# Reading the edge of a GSKIP domain

A tyrosine on a strand of the target lies at the heart of this site, offering a binder its ring, its hydroxyl and its backbone. The target is a GSKIP domain-containing protein from Rozella allomycis, and the binder is a 92-residue minibinder.

Target sequence: MLDLKQELTVLLKEYEGFILCHRFFSYDRSEIKFSITTIDSKTVNISFSQKGFLLREQHGADGMLFENFEALLNNVSPQFKFYFSNLLIKKLESDIN

Starting binder: GFTLDDYVEIIEDKFSDLDVTIDVEIISKREITVTITSVDGIDELQDKAMDVAVEIEDDDVDVTLIFDESEDEDTGETIYTLTITITLEDSN

A model of the two together, with the target as the first chain:
Amino acid sequence: MLDLKQELTVLLKEYEGFILCHRFFSYDRSEIKFSITTIDSKTVNISFSQKGFLLREQHGADGMLFENFEALLNNVSPQFKFYFSNLLIKKLESDIN
Amino acid sequence: GFTLDDYVEIIEDKFSDLDVTIDVEIISKREITVTITSVDGIDELQDKAMDVAVEIEDDDVDVTLIFDESEDEDTGETIYTLTITITLEDSN
Repeated sequence: MLDLKQELTVLLKEYEGFILCHRFFSYDRSEIKFSITTIDSKTVNISFSQKGFLLREQHGADGMLFENFEALLNNVSPQFKFYFSNLLIKKLESDIN
Repeated sequence: GFTLDDYVEIIEDKFSDLDVTIDVEIISKREITVTITSVDGIDELQDKAMDVAVEIEDDDVDVTLIFDESEDEDTGETIYTLTITITLEDSN
């Protein structure tokens, strides 16, 4: 049995710097439906299962399936994409000293 | 396994430190629904619900969680409702 709850809990904590809040809608043994509001102030609905992270459109339209949470964040959050560049710059500044 | 009363006890104990209303409905000999209502926010409710699901779930025991929210018409406060459904499966 895939432990979806444990995996999702770890991911939400790991990326908490990019997420303003999250909300669970449902859980069963095969799927967790939840939403996140990114630091871009965008709210997206996600279905997490053994297939990965399905980005759901409001009202049930087909969405994109992502292998991992980072890929989803790169797709939906411009600030997530740019933050990696800022992390690299911050590391270079620290190493210069 | 556990009996249905054992699962109710686990749920009640898990939420015992929160100010919530717990309503238990016995659907059948193999299915119960526990409804937990809170006005104090969703964060701890969500965390405890996920912990309970992992604790109770087994090969022959299904747990489903539904989270909902509504507005109290009199006060305007948000009411958070968690519905836990426990179903005992036949193993054939």

Every structure and outcome here comes from computer modelling of the interface, with nothing measured in a laboratory.

That tyrosine is target Y27. At the start, the binder's third strand pairs with the target's backbone, L65 opposite Y27 and F67 opposite F25. The binder's second helix covers target K5, R23, F24 and Y27, while the following loop and the start of the third strand meet target R29. Each variant mutates the incumbent, the best binder so far.

## The third strand and its approaches

What follows from D62P, I66A and Y80Q?

Prediction: The variant scores far below the incumbent, with no reliable bound structure. Binder D62, early in the third strand, forms a salt bridge with target R29, whereas I66 and Y80 only graze the target. Proline removes the charge and a backbone NH, so it may disturb both bridge and strand.

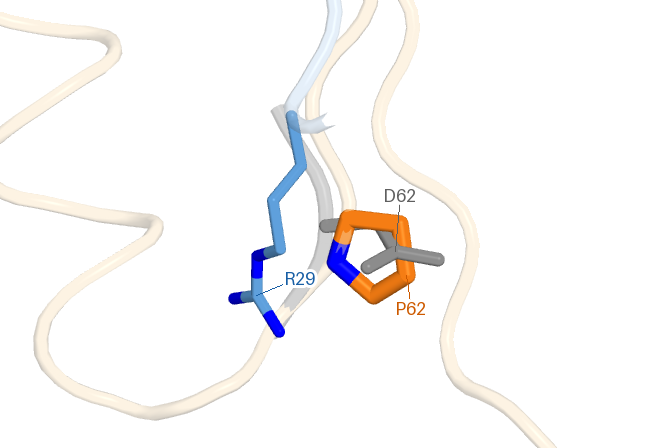
D62P beside target R29, with the old side chain gray, the new one orange and target residues blue. Here and below, any dashes link polar atoms that lie close in one sampled model; some don't hold up in repeat predictions, and the text doesn't count them.

How does the binder respond to M50Q, D62G and F67G?

Prediction: These mutations are predicted to be very harmful, and the model cannot settle on a complex. In the incumbent, helix residue M50 lies against target K5, F24 and Y27, and F67 against target F24 and F25. A polar amide and two glycines plausibly give up much of this nonpolar cover along with the bridge to target R29.

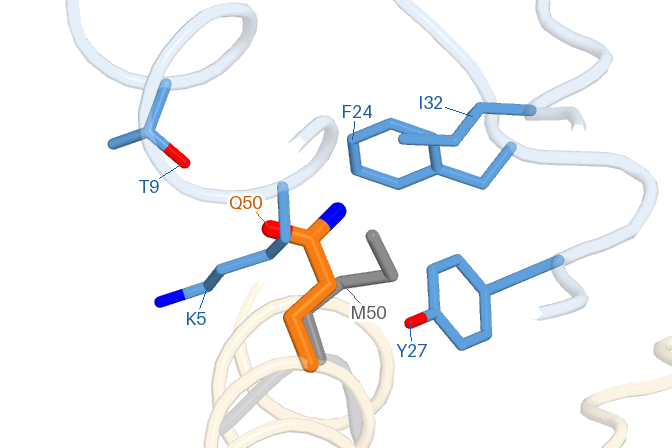
M50Q superimposed on the incumbent's pose, near target K5, F24 and Y27.

What about I42V, D58S and T64K?

Prediction: The set is predicted to boost binding, and the variant becomes the incumbent. Binder V42, on the helix, still rests against target R23, and loop residue S58 keeps the backbone hydrogen bond to target R29. K64 merely brushes target Y27. These contacts change too little to explain the gain.

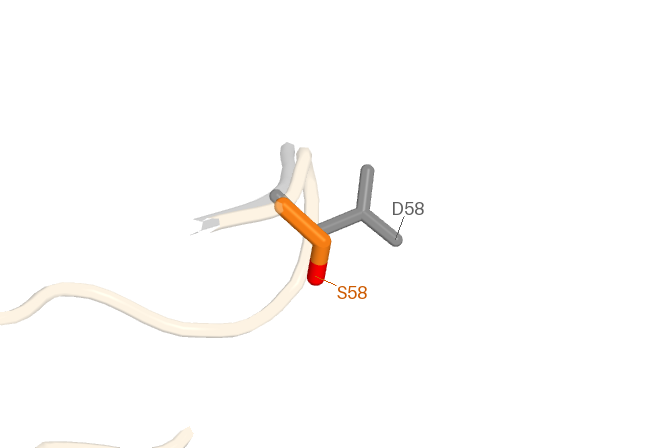
D58S, with no target residue near enough to draw.

## The surfaces around target Y27 and F24

Where do M50I, E57M, D62V and I66S lead?

Prediction: Predicted affinity decreases sharply, and no dependable binding mode emerges. Binder E57, in the loop, lies against target Y27 and hydrogen-bonds to it, a bond methionine is poorly suited to make. Valine cannot replace D62's salt bridge, and branched isoleucine may lack M50's reach.

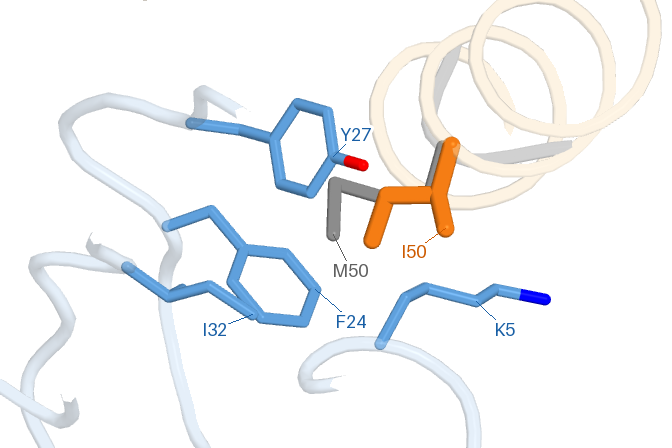
M50I overlaid on the incumbent's pose, with target K5, F24 and Y27.

What is the effect of D51L, I66M, F67I and E69A?

Prediction: The variant scores far below the incumbent. Binder D51 and E69 form salt bridges with target K5 and R23, respectively, and their nonpolar replacements make no lasting contact. I67 keeps the backbone pairing and touches target F24, but its side chain loses F25. New contacts, including a bridge from binder E57 to target K5, apparently do not compensate.

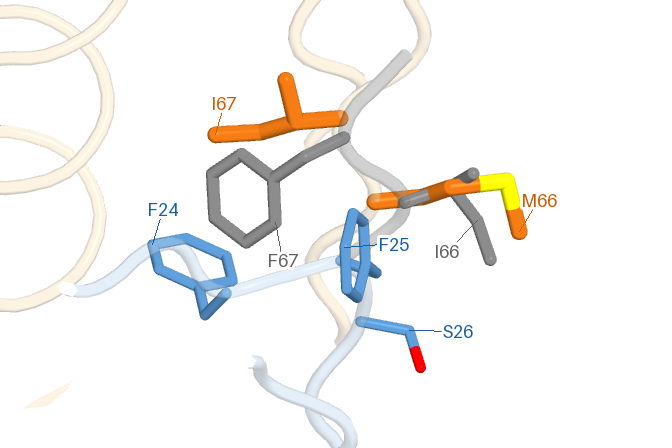
F67I and I66M opposite target F24, F25 and S26.

How do M50V, D51K and E57K fare?

Prediction: They are predicted to diminish binding greatly, leaving the binder's placement uncertain. Two acids near target K5 become lysines, which probably turns attraction into repulsion. Valine also offers less surface than M50 to target F24 and Y27.

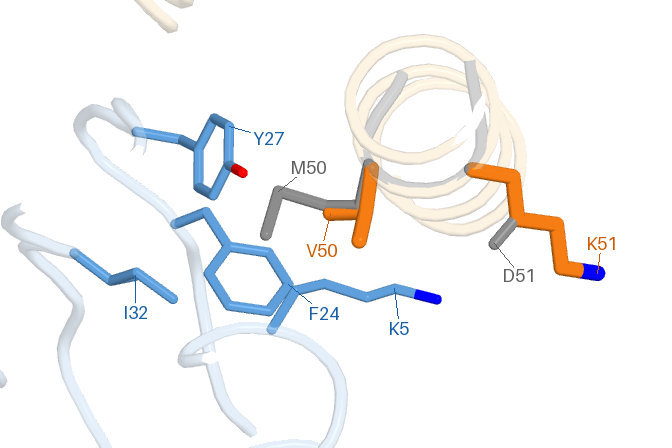
M50V and D51K superimposed on the incumbent's pose, near target K5, F24 and Y27.

What happens with V42I, A53E, V61S and L65E?

Prediction: The combination scores far lower and yields no trustworthy complex. Binder A53 and L65 both lie against target Y27, so the glutamates put charge where the ring has had nonpolar neighbors, a likely cost. V42I restores the starting residue, and V61 bonds to target R29 through backbone atoms that serine also has.

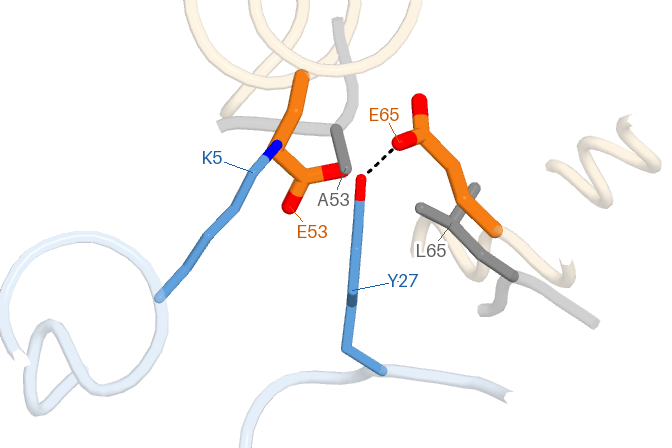
L65E and A53E with target K5 and Y27.

What do Q46W, E57I and F67Y do?

Prediction: A steep decrease in affinity is predicted, without a clear bound arrangement. Binder Q46, on the helix, touches target R23 and F24 and hydrogen-bonds to the F24 backbone. Tryptophan lacks its amide, isoleucine cannot make E57's bond to target Y27, and tyrosine adds a hydroxyl beside the target's phenylalanines. Any of these could contribute.

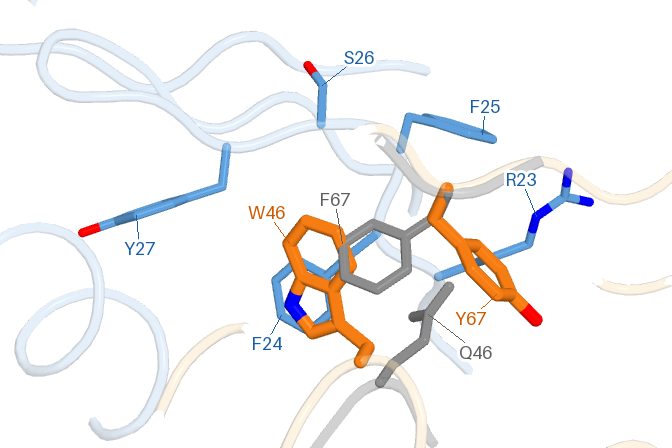
F67Y and Q46W along target R23 to Y27.

How do V54I, V61I, F67L and E69K compare?

Prediction: The variant scores below the incumbent. Binder I54 still touches target K5, and I61 retains the backbone bond to target R29. L67 preserves strand pairing and contact with target F24, but its side chain misses F25, and K69 forfeits the bridge to target R23. Those losses may outweigh added contacts such as binder A49 against target F24.

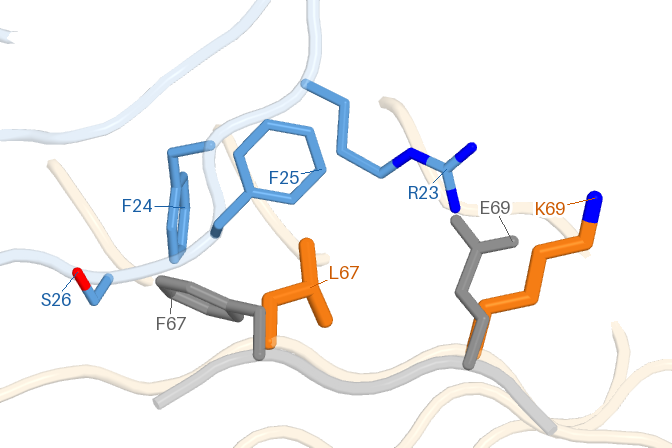
F67L and E69K facing target R23, F24 and F25.

## The loop and the binder's sheet

What comes of T33I, S38T and S58D?

Prediction: The set is predicted to be harmless but no help, so the incumbent stays. Binder positions 33 and 38, on the second strand, make no lasting target contact before or after. Aspartate at 58 bonds to target R29 through its backbone just as serine does, suggesting that either suits this position.

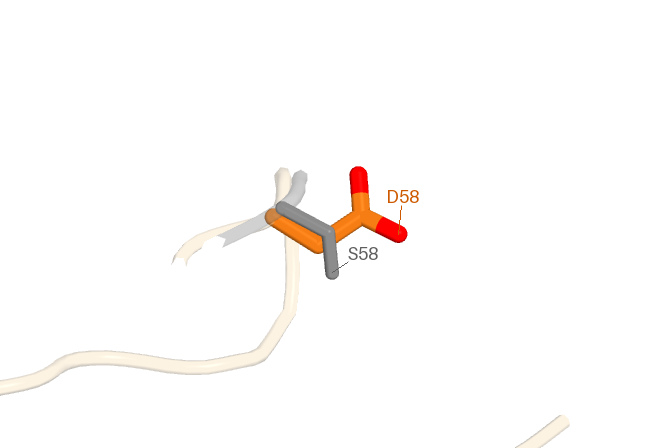
S58D, with no target residue within drawing range.

How does the design take I66K, F67W, D74K and T78P?

Prediction: Together they are predicted to be very harmful. Binder W67 retains the backbone pairing and both target phenylalanines, K66 stays peripheral, and positions 74 and 78 remain off the interface. However, binder V42 loses target R23 and D51 loses its bridge to target K5. The larger ring may shift the helix, or proline may strain the fourth strand, but the contacts leave the cause unclear.

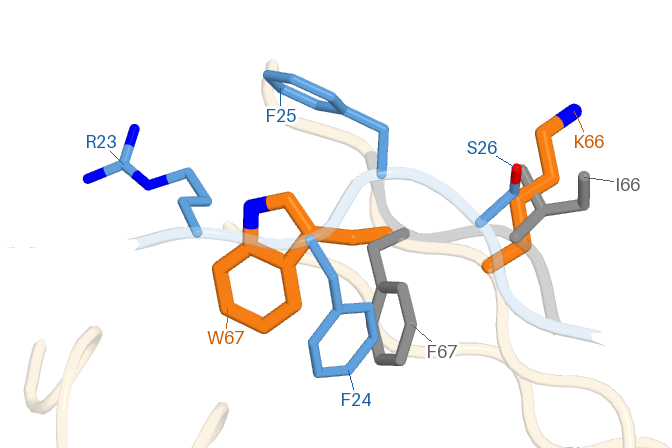
F67W and I66K beside target R23, F24, F25 and S26.

## The second helix and its neighbors

What results from D51N, V54F, I66D and E69V?

Prediction: The variant falls far below the incumbent, and the model finds no convincing complex. It removes the acids that bridge to target K5 and R23. Phenylalanine may also be too bulky at binder position 54, where valine sits against target K5.

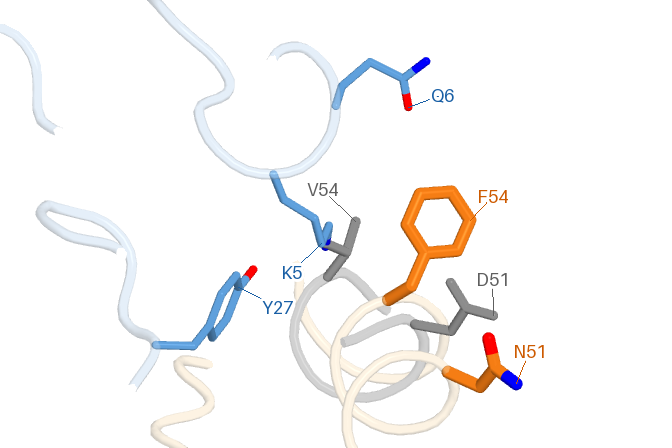
V54F and D51N near target K5, Q6 and Y27.

What is expected of V42Q, Q46W, M50V and F67M?

Prediction: Predicted affinity decreases. Binder Q42 gains hydrogen bonds to the backbone of target H22 and F24, and W46 spreads across target F24, S26 and Y27. But of M50's partners V50 keeps only target K5, and M67 keeps only the backbone pairing. The new contacts seem a poor trade for the original cover over the aromatic rings.

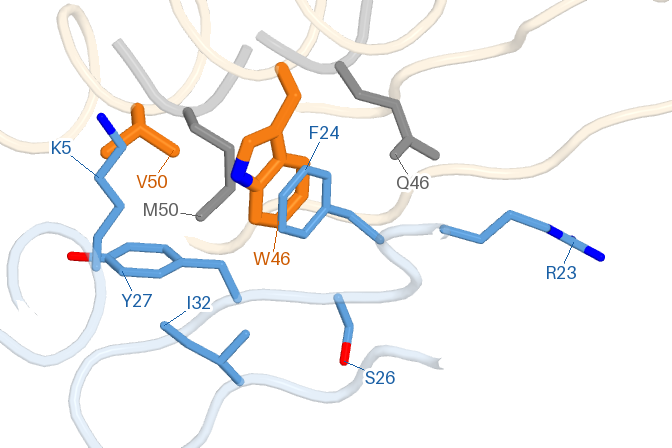
Q46W and M50V with target K5, F24, S26 and Y27.

How does the binder handle M50D, V63T, L65M and F67I?

Prediction: These mutations are predicted to diminish binding severely, and no credible docked structure appears. Aspartate puts a charge beside target F24 and Y27, where shedding water is probably costly. Binder L65 and F67, which cover the same rings from the strand, change shape too, while V63 has only marginal contacts to lose.

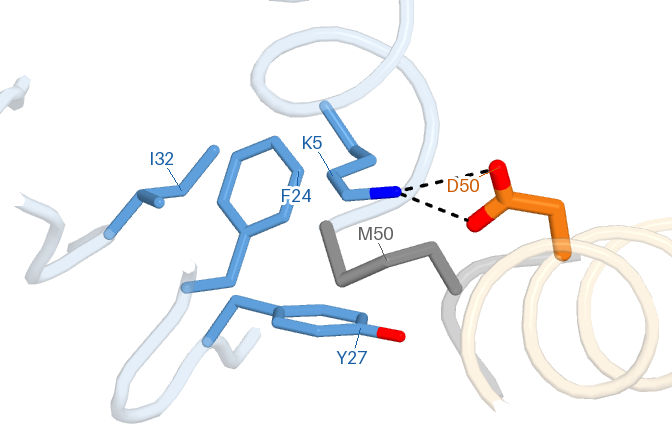
M50D near target K5, F24, Y27 and I32.

Where do V42I, Q46L, L65I and E69Q leave the design?

Prediction: It scores far below the incumbent, its binding mode unresolved. Though the substitutions look mild, leucine cannot make Q46's hydrogen bond to target F24, and glutamine lacks E69's charge for target R23. Isoleucine branches nearer the backbone than L65 and may fit target Y27 less well.

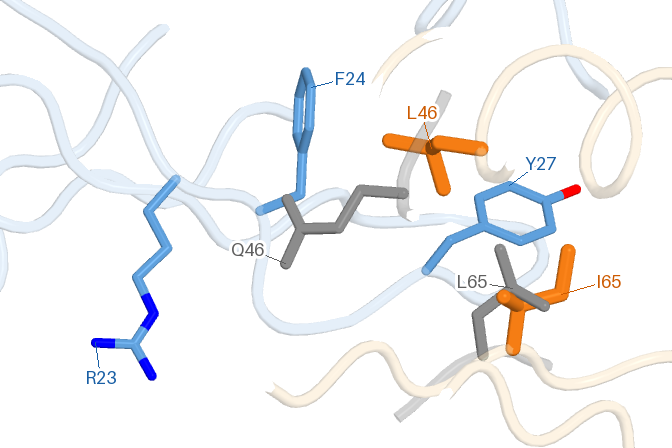
L65I and Q46L with target R23, F24 and Y27.

What is the outcome of E9Q, V20A, V54G and L88F?

Prediction: The set is predicted to be helpful, and this variant takes over as incumbent. Binder positions 9, 20 and 88 make no lasting target contact, and G54 nearly lets go of target K5. Binder D51 and E69 lose their salt bridges and A53 leaves target Y27, while K64 gains contact with target D28 and E57 now bridges to target K5. Removing the valine may let the helix settle differently, though the distant mutations could also contribute.

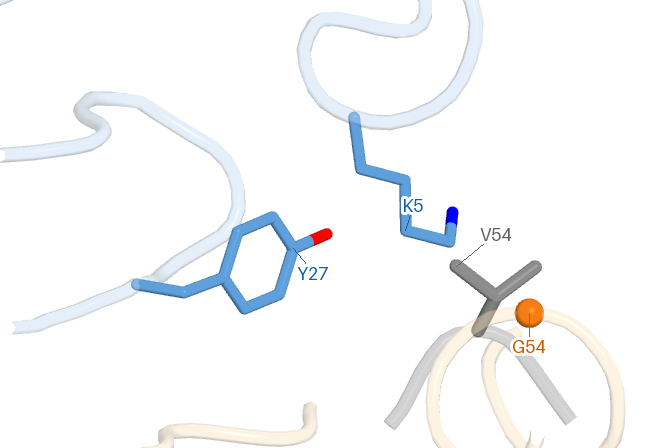
V54G beside target K5 and Y27.

## From the loop along the third strand

What follows from E57Q, S58E and V63R?

Prediction: Predicted affinity decreases steeply, with no well-defined complex. Binder E57 engages both target K5 and Y27, and glutamine can hydrogen-bond but cannot form the salt bridge. Arginine at 63 brings positive charge near target R29, a possible further cost. The contact from S58 uses only its backbone.

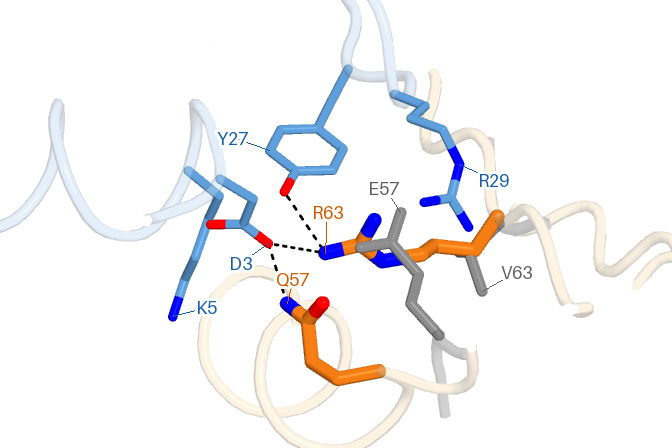
V63R and E57Q among target D3, K5, Y27 and R29.

How do S58M, F67K and E69L turn out?

Prediction: They are predicted to be strongly harmful, and the binder cannot be placed reliably. Lysine replaces the ring lying against target F24 and F25 and adds a positive charge near target R23. That seems the likeliest cause, since binder E69 now only skims R23 and S58 binds through its backbone.

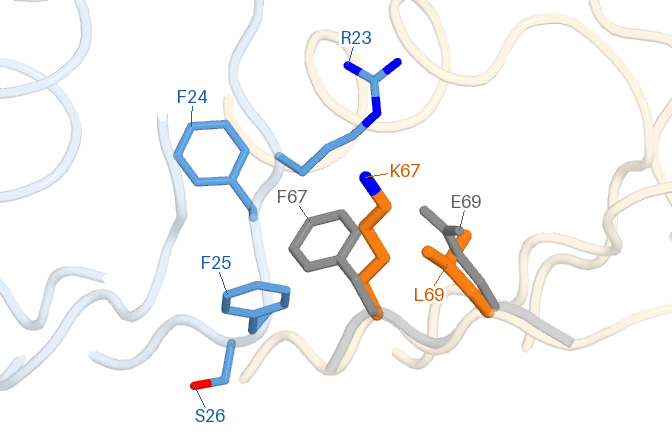
F67K and E69L overlaid on the incumbent's pose, with target R23, F24 and F25.

What do D62Q, V63N and F67E bring?

Prediction: The variant scores far lower, with no believable bound structure. Binder Q62 lacks the charge for target R29, and E67 sets an acid against the target's phenylalanines. Asparagine, a poor strand former, may also loosen the pairing strand at 63.

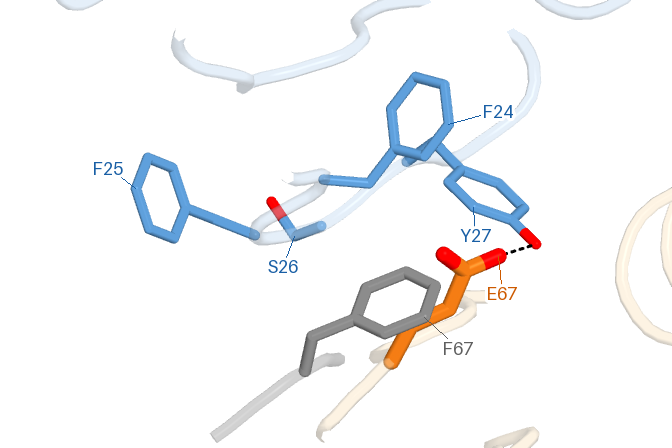
F67E opposite target F24, F25, S26 and Y27.

## What the target wants

The best design carries I42V, D58S and T64K together with E9Q, V20A, V54G and L88F. It scores far above the start, and its modelled interface is confident.

Final binder: GFTLDDYVQIIEDKFSDLDATIDVEIISKREITVTITSVDGVDELQDKAMDVAGEIESDDVDVKLIFDESEDEDTGETIYTLTITITFEDSN

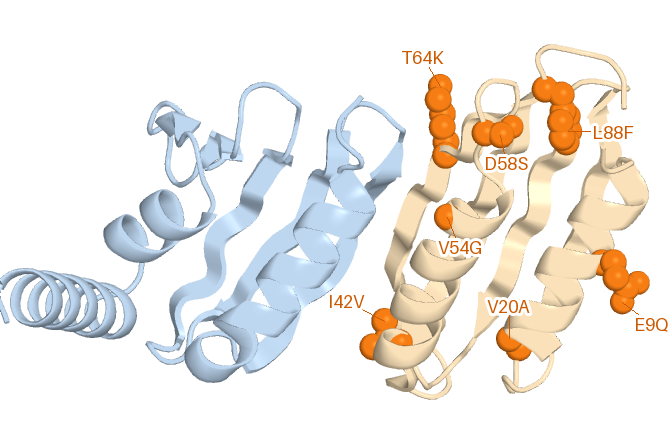
The final complex, with the target pale blue, the binder pale orange and side chains that differ from the start as orange spheres.

No mutation is tested alone, so individual preferences are inferences. The predictions favor a binder strand paired with target F25 and Y27, with phenylalanine at 67 covering target F24 and F25 and leucine at 65 against Y27. From the helix, they favor a long, flexible methionine at 50 over target F24 and Y27, and glutamine at 46 bonding to the backbone of target H22 and F24. Every variant that alters one of these positions scores lower, even with a similar side chain.

Around this core, the predictions favor acids facing the target's basic residues: binder E57 for K5 and the neighboring Y27, and D62 for R29. The final design also pairs binder D43 with target R23, while the earlier bridges from D51 and E69 appear dispensable. Small residues at binder positions 53 and 54 suit the area near target K5, and position 58 accepts serine or aspartate.

The changes to avoid, by these predictions, are charge or lost nonpolar surface against the aromatic rings, removal of the acids at 57 and 62, and proline or glycine in the pairing strand.